A glutamate on one helix marks this site on arsenate reductase, a glutaredoxin-type enzyme from Campylobacterales. Two loops of the starting nanobody meet there, and the site continues onto a nearby strand.

Target: MIKIWHNNRCGKSRDGVKYLEEKGVEFEIFEYLKSDLKANDIKELISQLGITEIRDMMRTKEVAYKENNLKDSSLTQDEIIDIIINNPKLIERPVVINNNKAVIARPVEKIEEIL

Starting nanobody: QVQLQESGGGLVQAGGSLRLSCAASGGTDTLSGMAWFRQAPGKAREFAAGIYMLVDSTDYEDSVKGRFTISRDNAKNTMYLQMNSLKPEDTAVYYCAARQYRRRGGSLIVLSFRYWGKGTQVTVSS

Predicted complex (target, then binder):
Amino acid sequence: MIKIWHNNRCGKSRDGVKYLEEKGVEFEIFEYLKSDLKANDIKELISQLGITEIRDMMRTKEVAYKENNLKDSSLTQDEIIDIIINNPKLIERPVVINNNKAVIARPVEKIEEIL
Amino acid sequence: QVQLQESGGGLVQAGGSLRLSCAASGGTDTLSGMAWFRQAPGKAREFAAGIYMLVDSTDYEDSVKGRFTISRDNAKNTMYLQMNSLKPEDTAVYYCAARQYRRRGGSLIVLSFRYWGKGTQVTVSS
Repeated sequence: MIKIWHNNRCGKSRDGVKYLEEKGVEFEIFEYLKSDLKANDIKELISQLGITEIRDMMRTKEVAYKENNLKDSSLTQDEIIDIIINNPKLIERPVVINNNKAVIARPVEKIEEIL
Repeated sequence: QVQLQESGGGLVQAGGSLRLSCAASGGTDTLSGMAWFRQAPGKAREFAAGIYMLVDSTDYEDSVKGRFTISRDNAKNTMYLQMNSLKPEDTAVYYCAARQYRRRGGSLIVLSFRYWGKGTQVTVSS
């Protein structure tokens, strides 16, 4: 089942839901800002995105990014993950996951890569 | 279970207009989306226009964009398709379709289009 990490206040996230609705497929809307995210959720997402740099999945303009000094290259991945789960707005959205692969659907057409 | 009934189809000359209606009953509190699909003779059924309640948006297939307008009257649970500047290529059976969602933990599960009307014929003569 396709899953989307969704923030309804974000236009690009709404575009992702709209895209999936048009496809007519069954899918899950995960409201990650209202969920109790755990470290393993972020570790799994990093693996599904296929990234080595965790900052590639983050919103670098967020206040929490500067407040937690996330530019500091000496931070370990585990330390950054702990900051993310306490500040889930740091996650770039929408994330779309299918068949253990994920994309950040910016633009929305990136969803085609994991169908 | 959602039941859908289309109306408003008919015969019209090219350049004319029609307004299709789709009345929904049953399970309407959990609707996530409604759409019009169309099927021309000998062709696959294709998406024409959709209205998506969870994200308050509409979408259109490129060939109808600017000519068709989808809308919904929430009080009547009725979706409309205003079709202007009709072309012979718009000749098809138009189907109303609906999908629901259900809540599961911290997620909404959006189901496939499982509910379909019987269709209404639109014929556009040249």

All structures and binding effects here are computed estimates that would need testing in the laboratory. Numbering is sequential along each chain. Every replacement is made in the nanobody and judged against the working design, the best so far.

## Step 1: Positions 107, 111 and 112

With serine 107 to tyrosine, leucine 111 to proline and serine 112 to isoleucine, much predicted affinity is lost. Tyr107 rests against target Lys3, Glu28 and Phe30 but gives up serine's hydrogen bond to Glu28. Binder Arg99 also loses its bond to the backbone of target Val25. The added bulk may not repay these losses.

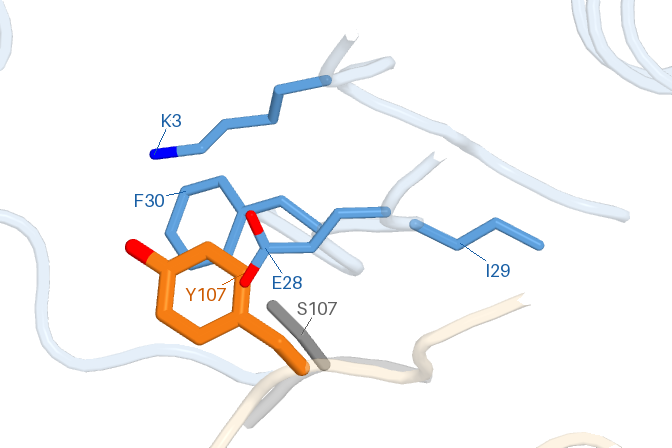
Serine 107 to tyrosine, with the old side chain gray, the new one orange, and target Lys3, Glu28, Ile29 and Phe30 blue. Throughout, dashed lines are the polar contacts of just the one model drawn; some don't hold up in repeat predictions, and the text doesn't count them.

## Step 2: Positions 52 and 106

The predicted effect of tyrosine 52 to glutamate and glycine 106 to lysine is a large reduction in binding. Lys106 reaches target Phe30, Glu31, Lys34 and Ser35. Glu52, however, leaves target Lys18 and puts negative charge beside Glu21 and Glu22, where repulsion is plausible.

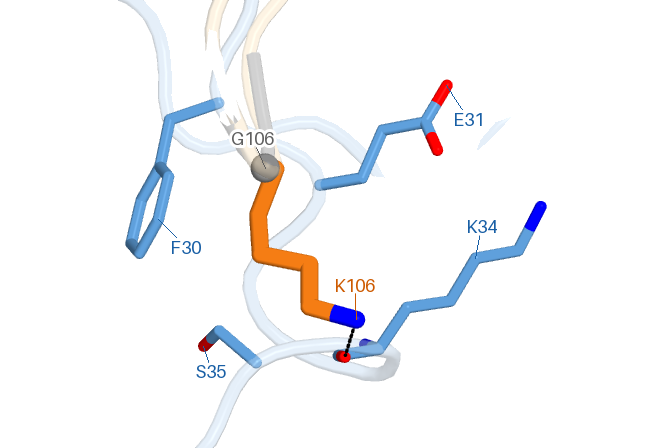
Glycine 106 to lysine, near target Phe30, Glu31, Lys34 and Ser35.

## Step 3: Positions 55, 107 and 110

Should valine 55 to glycine, serine 107 to arginine and valine 110 to isoleucine be adopted, a far weaker hold is expected. Gly55 has no side chain to cover target Arg14 and Val17. Arg107 forms a salt bridge with target Glu28 but approaches the positive Lys3, while Ile110 keeps valine's contacts.

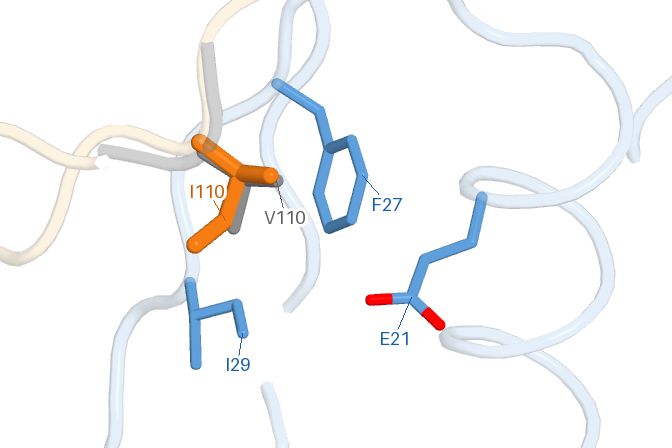
Valine 110 to isoleucine, near target Glu21, Phe27 and Ile29.

## Step 4: Positions 32, 58 and 113

Serine 32 to threonine, threonine 58 to aspartate and phenylalanine 113 to methionine greatly hurt modelled binding. Asp58 retains the backbone hydrogen bond to target Lys18, while position 113 and binder Arg99 slip from target Gly24. These modest shifts hardly explain the drop.

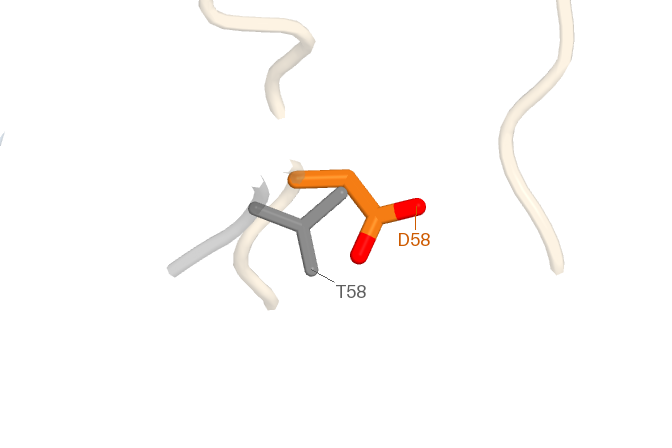
Threonine 58 to aspartate, with no target residue near enough to draw.

## Step 5: Positions 57, 103 and 108

With serine 57 to proline, arginine 103 to valine and leucine 108 to phenylalanine, predicted binding worsens sharply. No reliable pose emerges, so the new contacts are unknown. Proline restricts the backbone and could distort CDR2, the second binding loop.

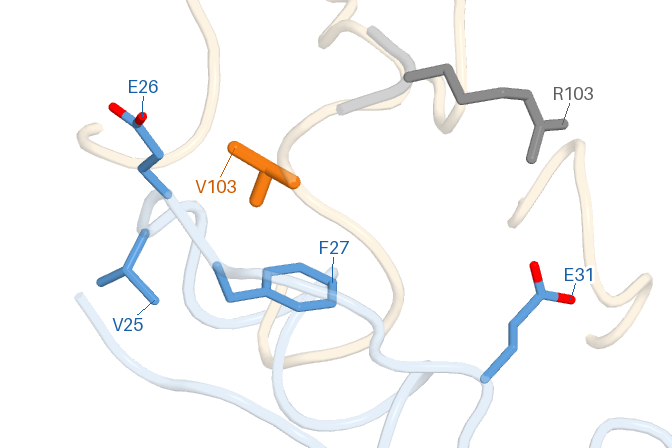
Arginine 103 to valine, laid onto the earlier pose near target Val25, Glu26, Phe27 and Glu31.

## Step 6: Positions 33, 108 and 110

After glycine 33 to tryptophan, leucine 108 to tyrosine and valine 110 to proline, predicted affinity is about unchanged. Trp33 and Pro110 add contact with target Glu21, and Tyr108 with Ile29. The backbone bonds to target Phe27 and Ile29 survive, but binder Thr58 loses its bond to Lys18. Gains and losses may cancel, and the starting sequence remains the working design.

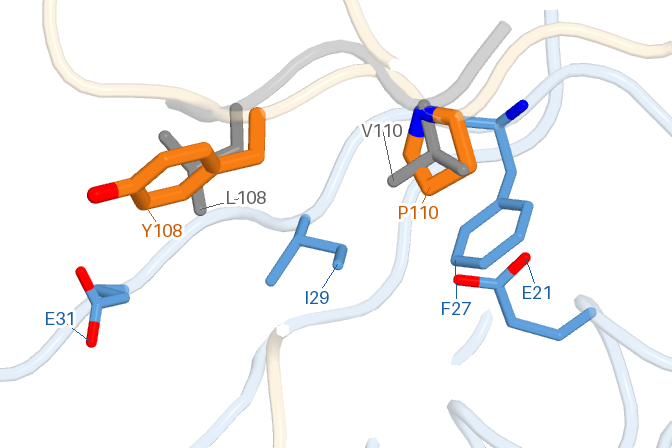
Valine 110 to proline and leucine 108 to tyrosine, near target Glu21, Phe27, Ile29 and Glu31.

## Step 7: Positions 33, 52 and 54

The computed effect of glycine 33 to alanine, tyrosine 52 to glutamine and leucine 54 to lysine is a steep decline. The complex cannot be modelled with confidence. Making CDR2 more polar may weaken its fit against the target helix.

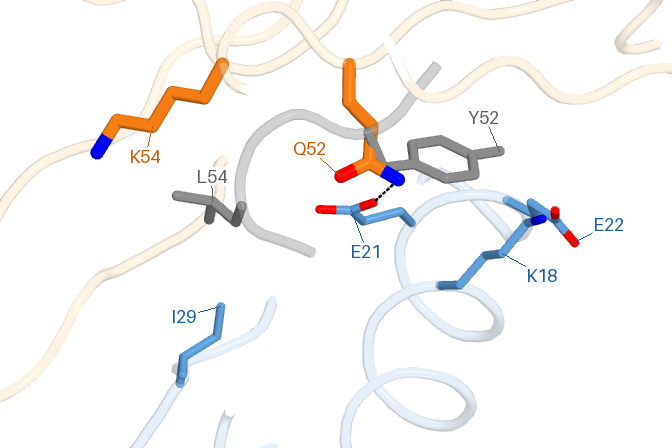
Tyrosine 52 to glutamine and leucine 54 to lysine, near target Lys18, Glu21, Glu22 and Ile29.

## Step 8: Positions 55 and 99

With valine 55 to tyrosine and arginine 99 to glutamine, the target is expected to be held more weakly. Tyr55 trades target Arg14 and Val17 for His6, Asn8, Ile29 and a hydrogen bond to Glu31. Neutral Gln99 loses the salt bridge to target Glu21 and the bonds to the nearby backbone, probably a costly change.

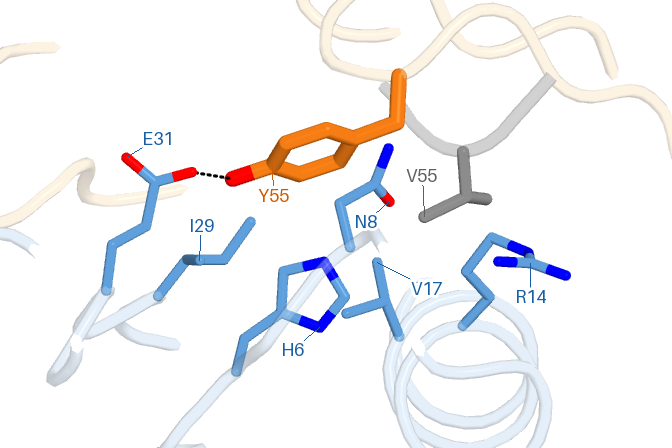
Valine 55 to tyrosine, near target His6, Asn8, Arg14, Val17, Ile29 and Glu31.

## Step 9: Positions 52 and 108

Tyrosine 52 to isoleucine and leucine 108 to glutamate hurt predicted binding. Ile52 keeps target Glu21 but loses Lys18. Glu108 preserves the backbone bond to target Ile29, yet its charge lies near Glu31 and may be repelled.

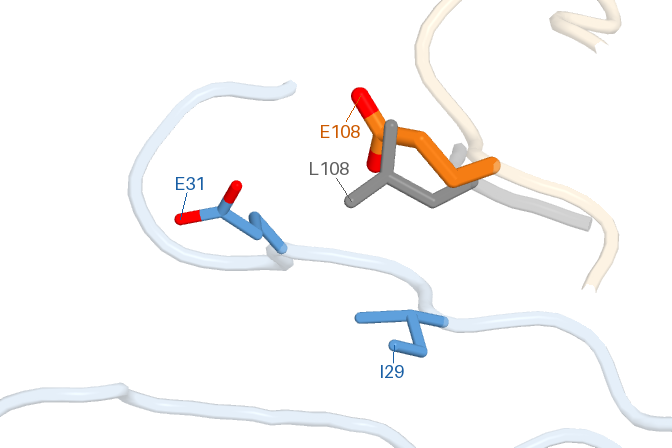
Leucine 108 to glutamate, near target Ile29 and Glu31.

## Step 10: Positions 55, 99 and 110

Modelled binding with valine 55 to glutamate, arginine 99 to serine and valine 110 to tyrosine worsens greatly. No dependable pose is found. The old side chains all touched the target, so any of these replacements could be responsible.

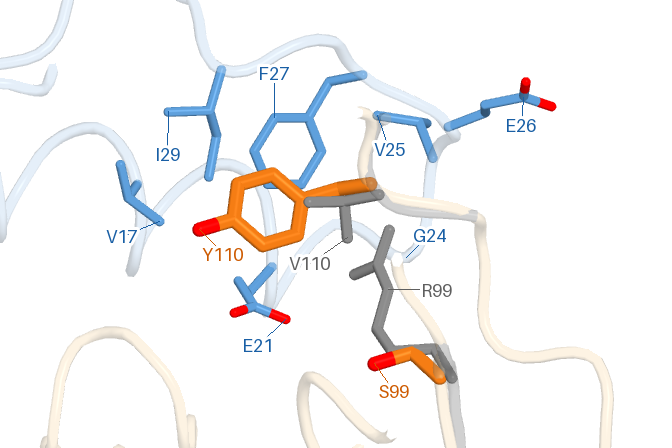
Valine 110 to tyrosine and arginine 99 to serine, laid onto the earlier pose near target Val17, Glu21, Phe27 and Ile29.

## Step 11: Positions 59 and 99

As a result of aspartate 59 to lysine and arginine 99 to valine, predicted affinity is lost. Lys59 removes a like-charge encounter with target Glu22 but sacrifices the salt bridge to Lys18. Val99, short and uncharged, makes no lasting contact.

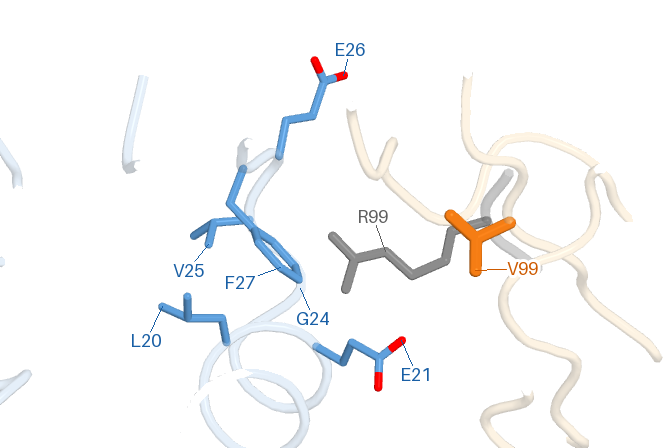
Arginine 99 to valine, near target Glu21, Gly24 and Val25.

## Step 12: Positions 52, 109 and 113

The predicted effect of tyrosine 52 to isoleucine, isoleucine 109 to valine and phenylalanine 113 to glutamate is an improvement. Ile52 now touches both target Lys18 and Glu21, and Val109 adds Glu26 to Met1 and Glu28. Glu113 leaves target Gly24, whose backbone accepts a bond from binder Arg99.

Ile52 also appeared in step 9, so its companions seem to matter. All three replacements enter the working design.

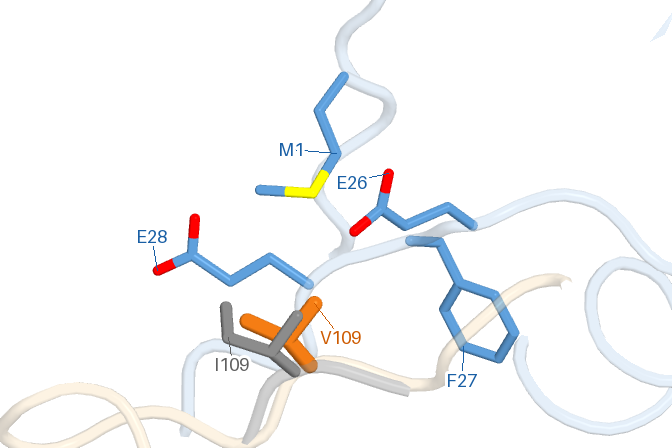
Isoleucine 109 to valine, near target Met1, Glu26, Phe27 and Glu28.

## Step 13: Positions 57 and 58

Should serine 57 to threonine and threonine 58 to tyrosine be adopted, the predicted hold is about equally tight. Thr57 settles against target Arg14 and Lys18, while Tyr58 loses the backbone bond to Lys18. The exchange looks even, and neither is kept.

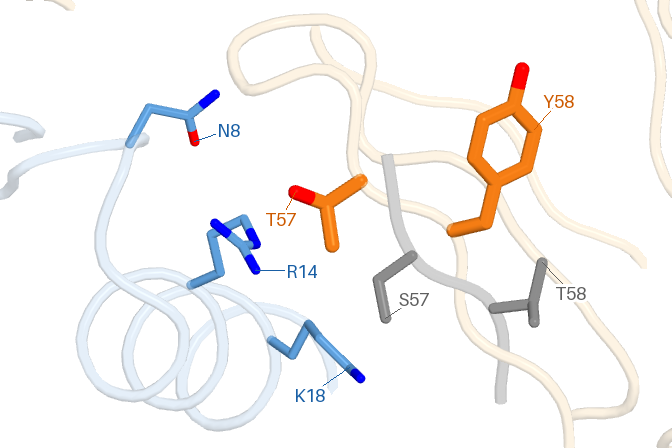
Serine 57 to threonine and threonine 58 to tyrosine, near target Asn8, Arg14 and Lys18.

## Step 14: Positions 55 and 112

Valine 55 to isoleucine and serine 112 to arginine help predicted binding. Ile55 keeps target Arg14 and Val17, extends to His6 and Asn8, and bonds to Asn8 through its backbone. Binder Arg114 gains a salt bridge to target Glu21, though binder Asp59 loses its own to Lys18.

Arg112 only grazes the target, so a fuller fit at 55 is the likelier cause, although its charge may suit this acidic patch. Both join the working design.

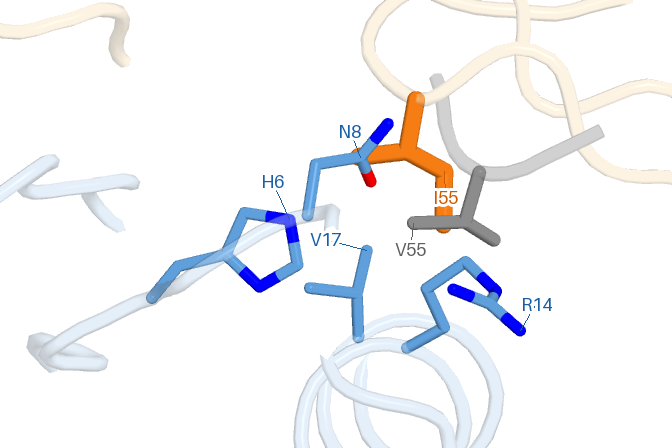
Valine 55 to isoleucine, near target His6, Asn8, Arg14 and Val17.

## Step 15: Positions 102, 107 and 110

With arginine 102 to tyrosine, serine 107 to threonine and valine 110 to alanine, computed binding worsens considerably. Thr107 and Ala110 keep their bonds to target Glu28 and Phe27, so local contacts explain little. Alanine's smaller surface, or the charge removed near target Glu26, may contribute.

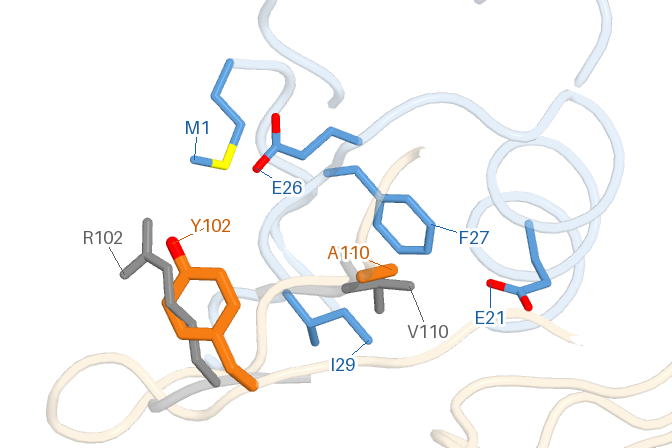
Valine 110 to alanine and arginine 102 to tyrosine, near target Met1, Glu21, Glu26, Phe27 and Ile29.

## Step 16: Positions 99 and 111

Arginine 99 to proline and leucine 111 to tyrosine bring a large loss of predicted affinity. Tyr111 gains contact with target Glu26, but proline can supply neither arginine's salt bridge to Glu21 nor its hydrogen bond to Val25.

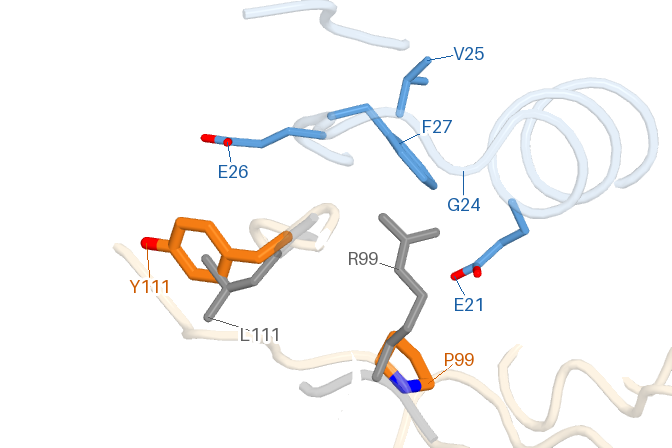
Arginine 99 to proline and leucine 111 to tyrosine, near target Glu21, Val25 and Glu26.

## Step 17: Positions 99, 104 and 108

The modelled effect of arginine 99 to isoleucine, arginine 104 to asparagine and leucine 108 to isoleucine is reduced binding. Ile108 keeps the backbone bond to target Ile29. The arginines' salt bridges to target Glu21 and Glu28 vanish, and a new one from binder Arg102 to Glu26 apparently cannot compensate.

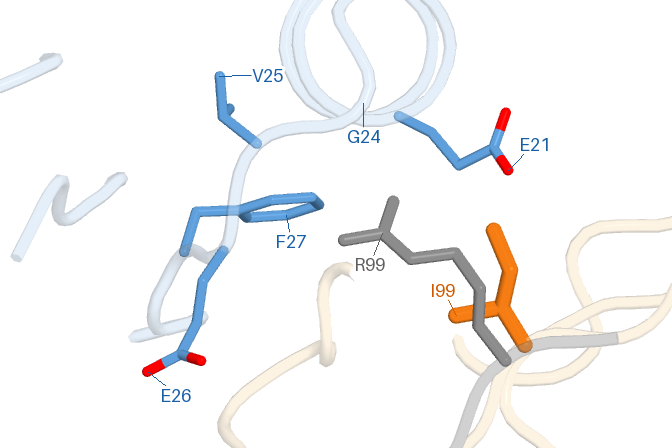
Arginine 99 to isoleucine, near target Glu21, Gly24 and Val25.

## What the target wants

The best design comes from step 14 and carries Ile52, Ile55, Val109, Arg112 and Glu113. It is predicted to bind far better than the start, with a confidently modelled interface.

Final nanobody: QVQLQESGGGLVQAGGSLRLSCAASGGTDTLSGMAWFRQAPGKAREFAAGIIMLIDSTDYEDSVKGRFTISRDNAKNTMYLQMNSLKPEDTAVYYCAARQYRRRGGSLVVLRERYWGKGTQVTVSS

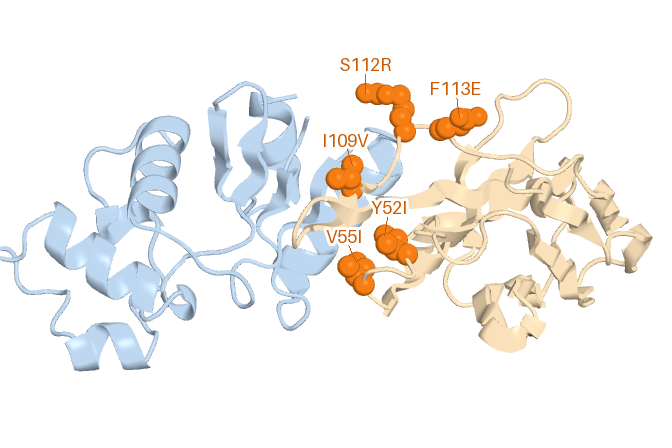
The final complex, with the target pale blue, the binder pale orange and the changed side chains as orange spheres.

Since replacements always came in groups, individual roles are inferred. Along the target helix, the predictions favor branched hydrophobic side chains at binder positions 52 and 55, covering Arg14, Val17, Lys18 and Glu21. They also favor arginine at 99, facing target Glu21: every variant without it fares worse.

Along the strand, they favor backbone pairing from binder positions 108 and 110 to target Ile29 and Phe27, with valines at 109 and 110, and Ser107 and Arg104 meeting target Glu28. They weigh against enlarging 107, stripping the side chain from 55, removing arginines that face target glutamates, and placing acids at 52 or 108.